Mutations in a nanobody directed at human SUSD2

The target is human Sushi domain-containing protein 2 (SUSD2): RLASAFGDPHFVTFDGTNFTFNGRGEYVLLEAALTDLRVQARAQPGTMSNGTETRGTGLTAVAVQEGNSDVVEVRLANRTGGLEVLLNQEVLSFTEQSWMDLKGMFLSVAAGDRVSIMLASGAGLEVSVQGPFLSVSVLLPEKFLTHTHGLLGTLNNDPTDDFTLHSGRVLPPGTSPQELFLFGANWTVHNASSL

The starting nanobody, numbered sequentially like the target, is: EVQLVESGGGLVQPGGSLRLSCAASGFKFKSFSMSWVRQAPGKGLEWIGRIYFGGATEYNPSLKSLVTISRDNSKNTLYLQMNSLRAEDTATYYCAKGHMRKTPSQQLEYTFDYWGQGTTVTVSS

This is the structural model for those sequences.
């Protein structure tokens, strides 16, 4: 099942719910206890080609770890406009090869602007550049059914509970902009939980 | 041609320590995860551990307290440090090169491609 986050930032959950949340900071896209999978993203104002900031925010970095795997972050490269990949907080070079065999995951890079990550569980991420922001896609195999939380929703074939808070409280469909902001802010990553 | 040559084996007393080396050639050593595997006399193969690109390690839980795997990419050399050795650690020790592959069920699985000839460690008083 596929979920995505792109643009300003627009989210499509695993069960197909669409929403926009213009937060600033770090947020939980996905947590799945089944494999101890965590995917986090940073949302910031972008810089347009004319040097001005965007009015809204979008994703500028995404990080992933599953269990005790290596930690991979993919972020916008400040000076080149492409992507930069970090392994355990150190920048990787793909000049000698376009792939890396990491603990618990396999990385590949296409043309310097698309990064694919396959995790040992079969979960996958694809990250690309979209304007001033990242586009992120997350693919989960069916074994994750009923095991997901975060901004990308609960994968249970029921989109009505995709706005589930940390507490387990569910916000109803048609939630107001103020309540959507509460949902988004509820999944904020604090310093101790940051990847 | 891929070559893996283990060295550093020999006789050691119980409670002792030993460091094994594996000299690698014929491939871009730093790009691949590397593993140690052992085979005790009359027994099957036992995976010891693996070191990945960037230095992360993974160990067989039953051996984790006894072993440390490291690599020196500038020398194309893989190391196995063993401590507090016991008689049951008597075995032939192999280094191995492998790769990740995607299974039909979309899982990652590690497959060994090449093996060294092994170096023998005997733990005896």
């Amino acid at each position: 099942r596929l979920a995505s986050a792109f643009g300003d930032p627009h989210f499509v959950t695993f069960d197909g719910t669409n929403f926009t949340f213009n937060g600033r900071g770090e947020y939980v896209l996905l947590e799945a206890a089944l494999t101890d999978l965590r995917v986090q993203a940073r949302a910031q104002p972008g810089t347009m080609s004319n040097g001005t900031e965007t009015r809204g925010t979008g994703l500028t970095a995404v990080a992933v770890q599953e269990g005790n795997s290596d930690v991979v972050e993919v972020r916008l490269a400040n000076r080149t406009g492409g992507l930069e990949v970090l392994l355990n907080q150190e920048v990787l070079s793909f000049t000698e090869q376009s792939w890396m065999d990491l603990k618990g995951m396999f990385l590949s890079v296409a043309a310097g602007d698309r990064v694919s990550i396959m995790l040992a569980s079969g979960a996958g991420l694809e990250v690309s550049v979209q304007g001033p922001f990242l586009s992120v896609s997350v693919l989960l195999p069916e074994k994750f059914l009923t095991h997901t939380h975060g901004l990308l929703g609960t994968l249970n074939n029921d989109p009505t509970d995709d706005f589930t808070l940390h507490s387990g409280r569910v916000l109803p469909p048609g939630t107001s902009p103020q309540e959507l902001f509460l949902f988004g802010a509820n999944w904020t990553v604090h310093n101790a939980s940051s990847l | 041609e891929v070559q893996l040559v283990e060295s550093g084996g020999g006789l050691v007393q119980p409670g002792g320590s030993l460091r094994l080396s594996c000299a690698a050639s014929g491939f871009k050593f730093k790009s691949f995860s590397m593993s140690w595997v052992r085979q005790a006399p009359g027994k099957g193969l036992e995976w010891i551990g693996r070191i990945y690109f960037g230095g992360a390690t993974e160990y067989n839980p039953s051996l984790k307290s006894l072993v440390t795997i490291s690599r020196d990419n500038s020398k194309n050399t893989l190391y196995l440090q063993m401590n507090s050795l016991r008689a049951e650690d008597t075995a032939t020790y192999y280094c191995a090169k492998g790769h990740m592959r995607k299974t039909p069920s979309q899982q990652l699985e590690y497959t060994f491609d090449y093996w060294g000839q092994g170096t023998t460690v005997t733990v005896s008083s």

Every structure and outcome here is a computed prediction rather than a laboratory measurement.

1. K102V is predicted to bind more tightly than the starting design. Lys102 in the binder's CDR3 rests against target Met118, whereas valine reaches both Met118 and Phe106. A compact nonpolar side chain probably suits this hydrophobic patch better than a charged one. The mutant becomes the working design.

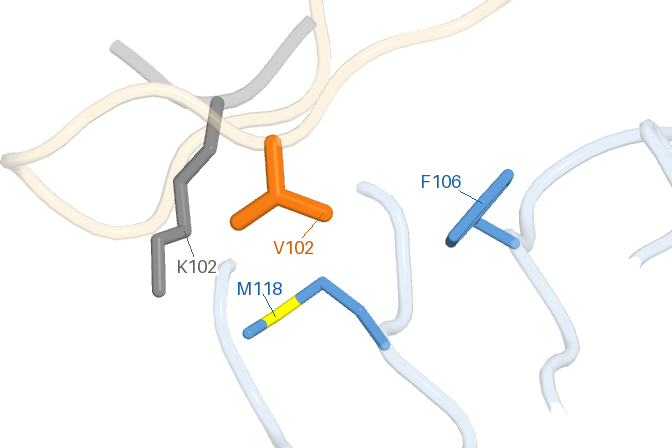
K102V, with the old side chain in gray, the new one in orange, and target Phe106 and Met118 in blue. Here and below, any dashes link polar atoms that lie close in one sampled model; a bond that most other predictions lack is treated as absent in the text.

2. S33N, when placed in the working design, shifts predicted binding very unfavorably. Ser33 in CDR1 only grazes target Asp101, and with asparagine the binder cannot be placed reliably. There may be too little room for the larger amide, and serine stays.

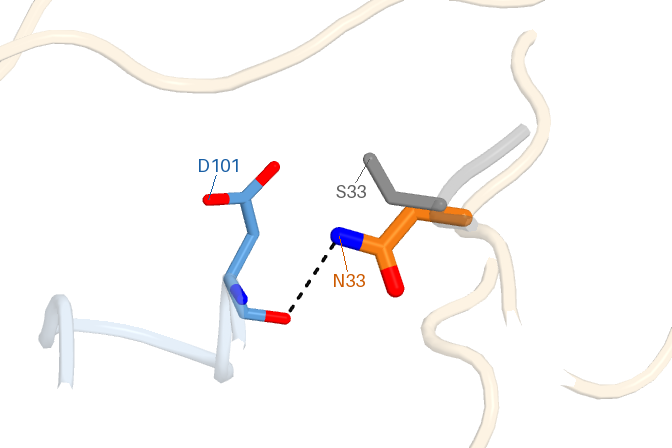
S33N beside target Asp101.

3. Once H99Q is introduced, the modelled interaction weakens. Binder His99 lies at the edge of target Asp101, while glutamine leans on target Trp99. Binder Ser33 gains a hydrogen bond to Asp101, but Ser31 loses its bond to target Gln97, and Leu108 parts from target Leu119 and Ala120. These losses may outweigh the gains, and the mutation is dropped.

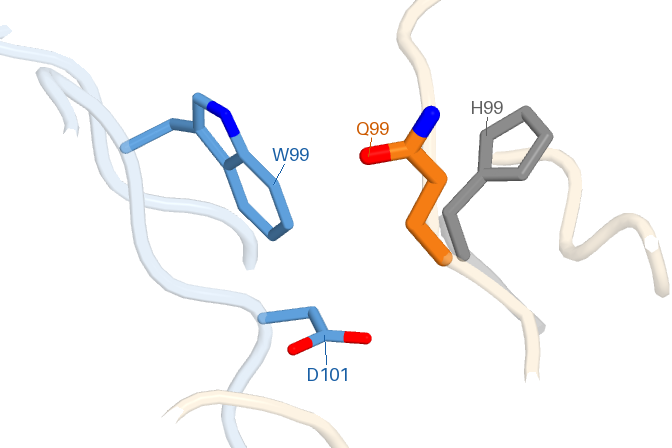
H99Q with target Trp99 and Asp101.

4. With L108F, predicted affinity falls steeply. Binder Leu108 sits against target Met105, Phe106, Met118, Leu119 and Ala120, and phenylalanine keeps these while adding Gly104. Although other contacts also form, binder Lys28 loses its salt bridge to target Glu96, and Ser31 its hydrogen bond to target Gln97. The bulkier ring may displace the binder, and leucine is retained.

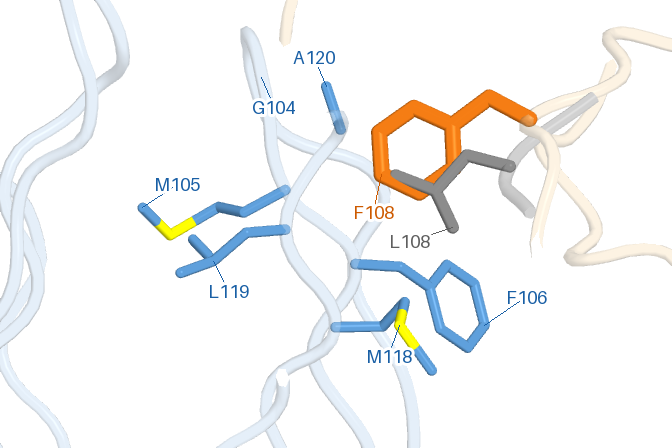
L108F among target Gly104, Met105, Phe106, Met118, Leu119 and Ala120.

5. The computed result for H99R is tighter binding. Arginine trades histidine's marginal contact with target Asp101 for packing against Trp99, and binder Tyr52 now reaches Asp101. Glutamine also met Trp99, so that contact alone cannot explain the gain. A positive charge near Asp101 may help, although no salt bridge appears here. H99R is carried forward.

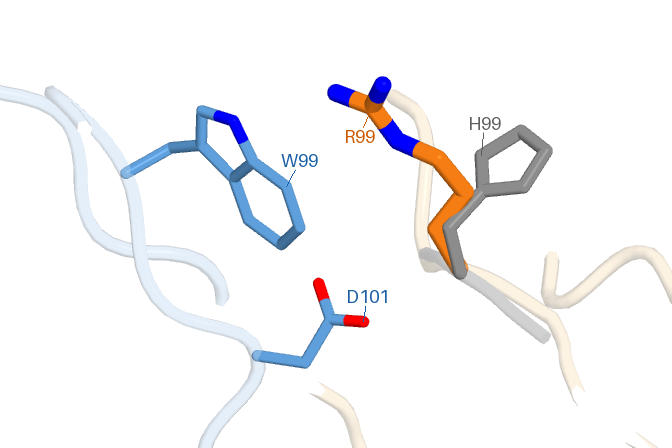
H99R with target Trp99 and Asp101.

6. K28R with L108E is predicted to bind far more loosely than the working design. No dependable pose emerges, and neither mutation is kept. Binder Lys28 scarcely meets target Glu96 at this stage, whereas Leu108 covers the target's nonpolar patch around Phe106 and Met118. Burying a carboxylate there is the likelier cause, though the mutations are not separated.

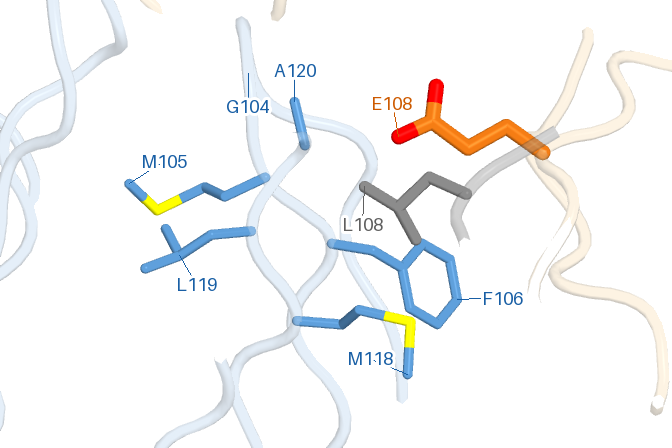
L108E at the target patch around Phe106 and Met118.

7. Y52E and M100L, when placed in the working design, shift predicted binding sharply for the worse. Binder Tyr52 lies along target Asp101, Leu102 and Lys103, while binder Met100 contacts target Phe106 and Asp101, with a backbone hydrogen bond to the latter. The mutant has no reliable bound arrangement and is discarded. Glutamate may be repelled by Asp101, but the branched leucine could also contribute.

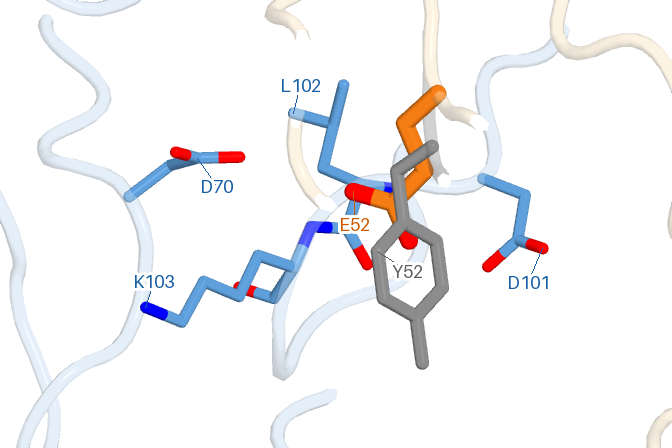
Y52E with target Asp70, Asp101, Leu102 and Lys103.

8. Once F32Y, S33G and M100W are introduced, the modelled interaction strengthens. Binder Tyr32 rests on target Trp99 as phenylalanine did, and Gly33 gives up serine's hydrogen bond to target Asp101. Binder Trp100 keeps methionine's packing against Asp101 and Phe106, extends to Gly104, Met105 and Ala120, and hydrogen-bonds to the target backbone at Leu102 and Met105. Binder Leu108 leaves Met105 and Phe106, while binder Ser31 and Phe53 gain backbone bonds with Asp101. The broad indole plausibly helps, but its share is not isolated. All three mutations are adopted.

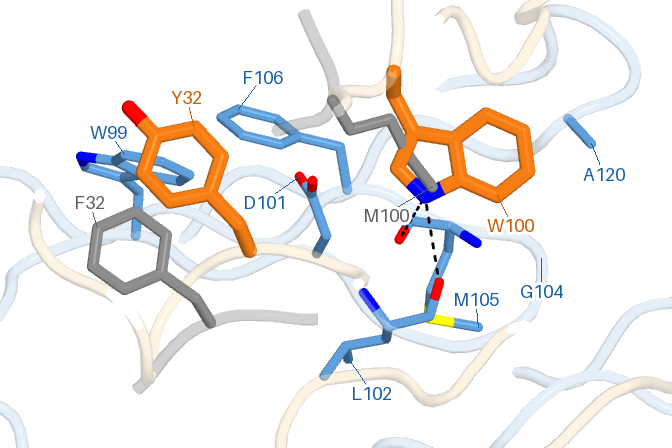
M100W and F32Y with target residues including Trp99, Asp101, Met105 and Phe106.

9. With K30Q and F53I, expected affinity falls greatly. Binder Gln30 only brushes target Glu96, where lysine formed a salt bridge. Binder Ile53 still meets target Met100 and Leu102 but loses phenylalanine's reach to Leu87 and its backbone bond with Asp101. Lost charge and lost aromatic surface may both matter, despite a new bridge from binder Lys28 to Glu96. The pair is set aside.

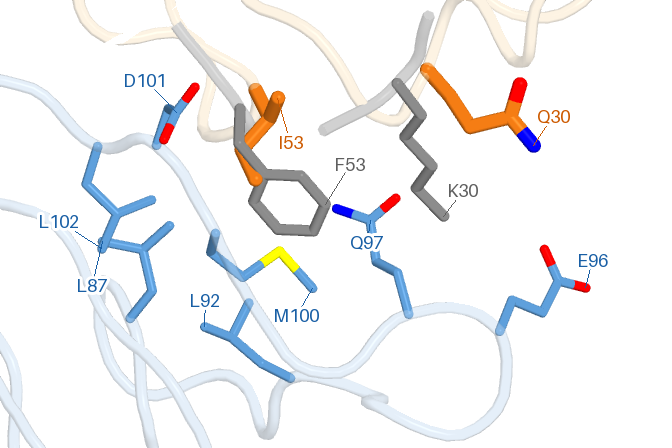
F53I and K30Q with target residues including Leu87, Glu96, Met100 and Leu102.

10. The computed result for W100K is much weaker binding, with no trustworthy placement of the binder. Lysine presumably cannot reproduce the indole's flat contact with target Gly104, Met105 and Phe106, and its charge would be costly to bury. This single mutation supports the importance of binder Trp100, which stays.

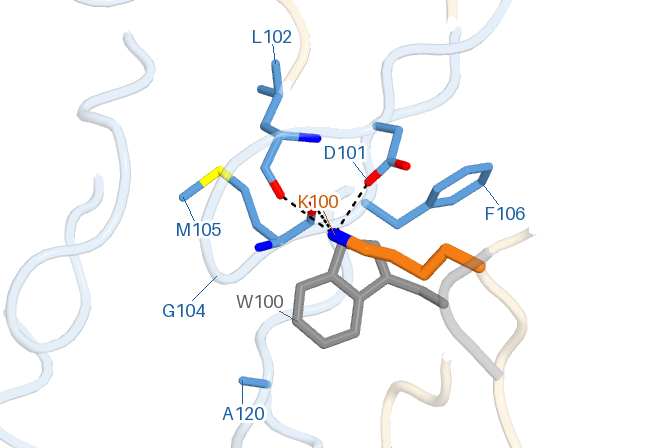
W100K with target residues including Asp101, Gly104, Met105 and Phe106.

11. K30R with A56S is predicted to bind slightly more tightly than the working design. Binder Arg30 preserves the salt bridge to target Glu96. In CDR2, Ser56 keeps alanine's contact with target Lys103 and adds a hydrogen bond to Asp70, while binder Phe53 now touches target Gln97. The new hydroxyl may account for the small gain, though either mutation could contribute. Both are kept.

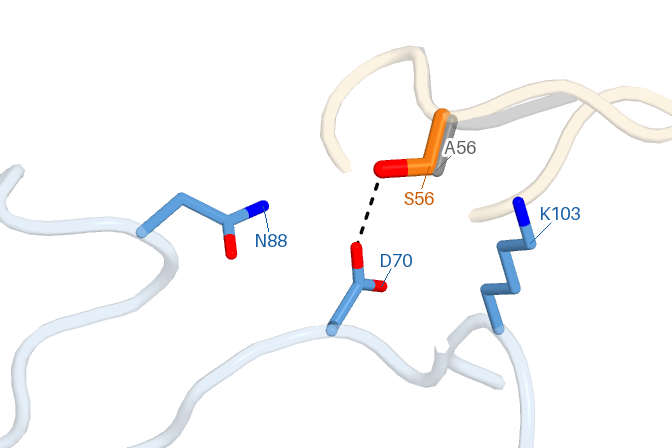
A56S with target Asp70, Asn88 and Lys103.

12. S31M and S56R, when placed in the working design, shift predicted binding unfavorably. Binder Met31 lies against target Glu96, Gln97 and Met100 but forfeits serine's hydrogen bonds to the backbone of Trp99 and Asp101. Binder Arg56 forms a salt bridge with target Asp70 and bonds to the Asn68 backbone, yet brings its positive charge close to Lys103. Either the lost bonds or that repulsion could be responsible, and neither mutation is retained.

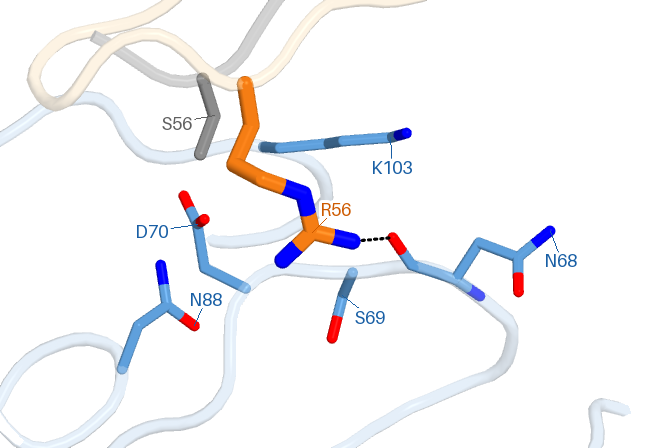
S56R with target residues including Asn68, Asp70 and Lys103.

13. Once K28R and W100V are introduced, the modelled interaction weakens greatly. Binder Arg28 adds a salt bridge to target Glu96 while binder Arg30 loses its own. Valine contacts only target Asp101, giving up the rest of tryptophan's footprint. Read alongside W100K, this suggests that removing the indole is the main cost. The working design stands.

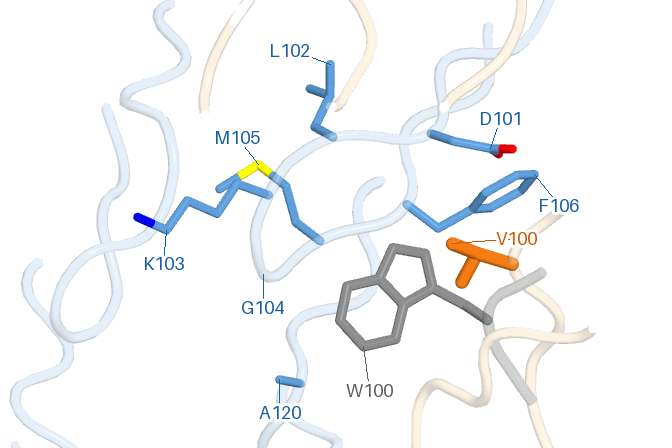
W100V with target Asp101 through Phe106, and Ala120.

14. With S31M alone, predicted affinity stays about where it was. Methionine exchanges serine's contacts with target Trp99 and Asp101 for packing against Gln97, and binder Arg99 gains contact with Trp99 and a salt bridge to Asp101, perhaps in compensation. This points to S56R as the likelier liability in mutant 12. Serine is retained.

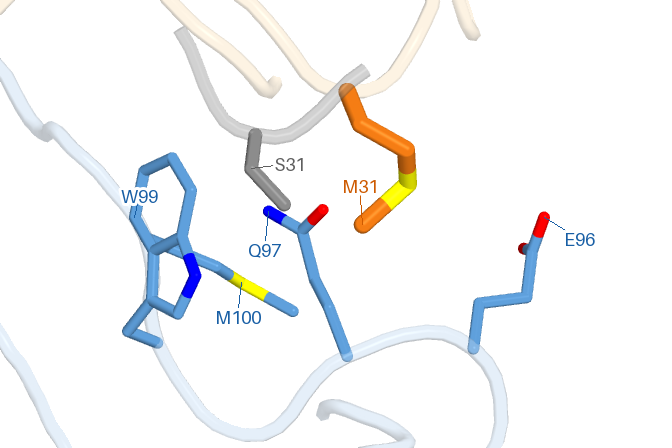
S31M with target Glu96, Gln97, Trp99 and Met100.

The best design overall is mutant 11, which carries K30R, F32Y, S33G, A56S, H99R, M100W and K102V. Its interface is modelled with confidence, and it is predicted to bind far better than the starting nanobody.

Its sequence is: EVQLVESGGGLVQPGGSLRLSCAASGFKFRSYGMSWVRQAPGKGLEWIGRIYFGGSTEYNPSLKSLVTISRDNSKNTLYLQMNSLRAEDTATYYCAKGRWRVTPSQQLEYTFDYWGQGTTVTVSS

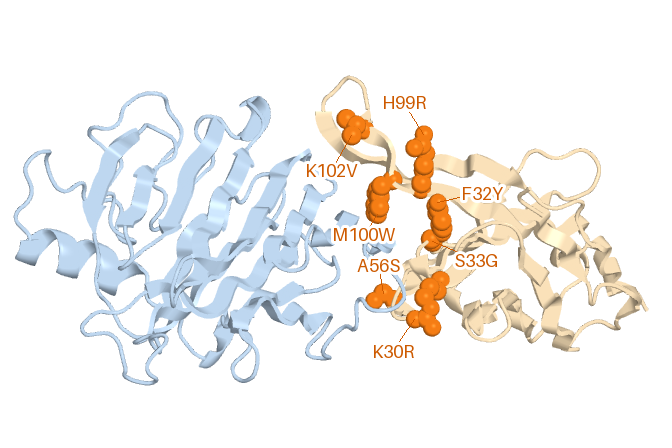
The final complex, with the target in pale blue, the binder in pale orange, and side chains that differ from the start as orange spheres.

Against this surface of SUSD2, the predictions favor a closely fitted hydrophobic center. Binder position 100 does best with tryptophan, which covers target Gly104 to Phe106 and bonds to the backbone, while position 108 prefers leucine against target Met118 to Ala120. Aromatic residues at binder positions 32, 52 and 53 line the target stretch from Trp99 to Lys103, although they were varied only in combination with other mutations. At the rim, the favored design has a positive residue at 30 facing target Glu96 and a small hydroxyl at 56 facing target Asp70. Binder Val102 and Arg99 each help when introduced, though neither is a main contact in the final model.

The predictions argue against a charged or small residue at binder position 100, a ring or probably an acid at 108, asparagine in place of a small residue at 33, and glutamine at 99. More tentatively, they disfavor placing like charges together, whether glutamate at 52 near target Asp101 or arginine at 56 near target Lys103.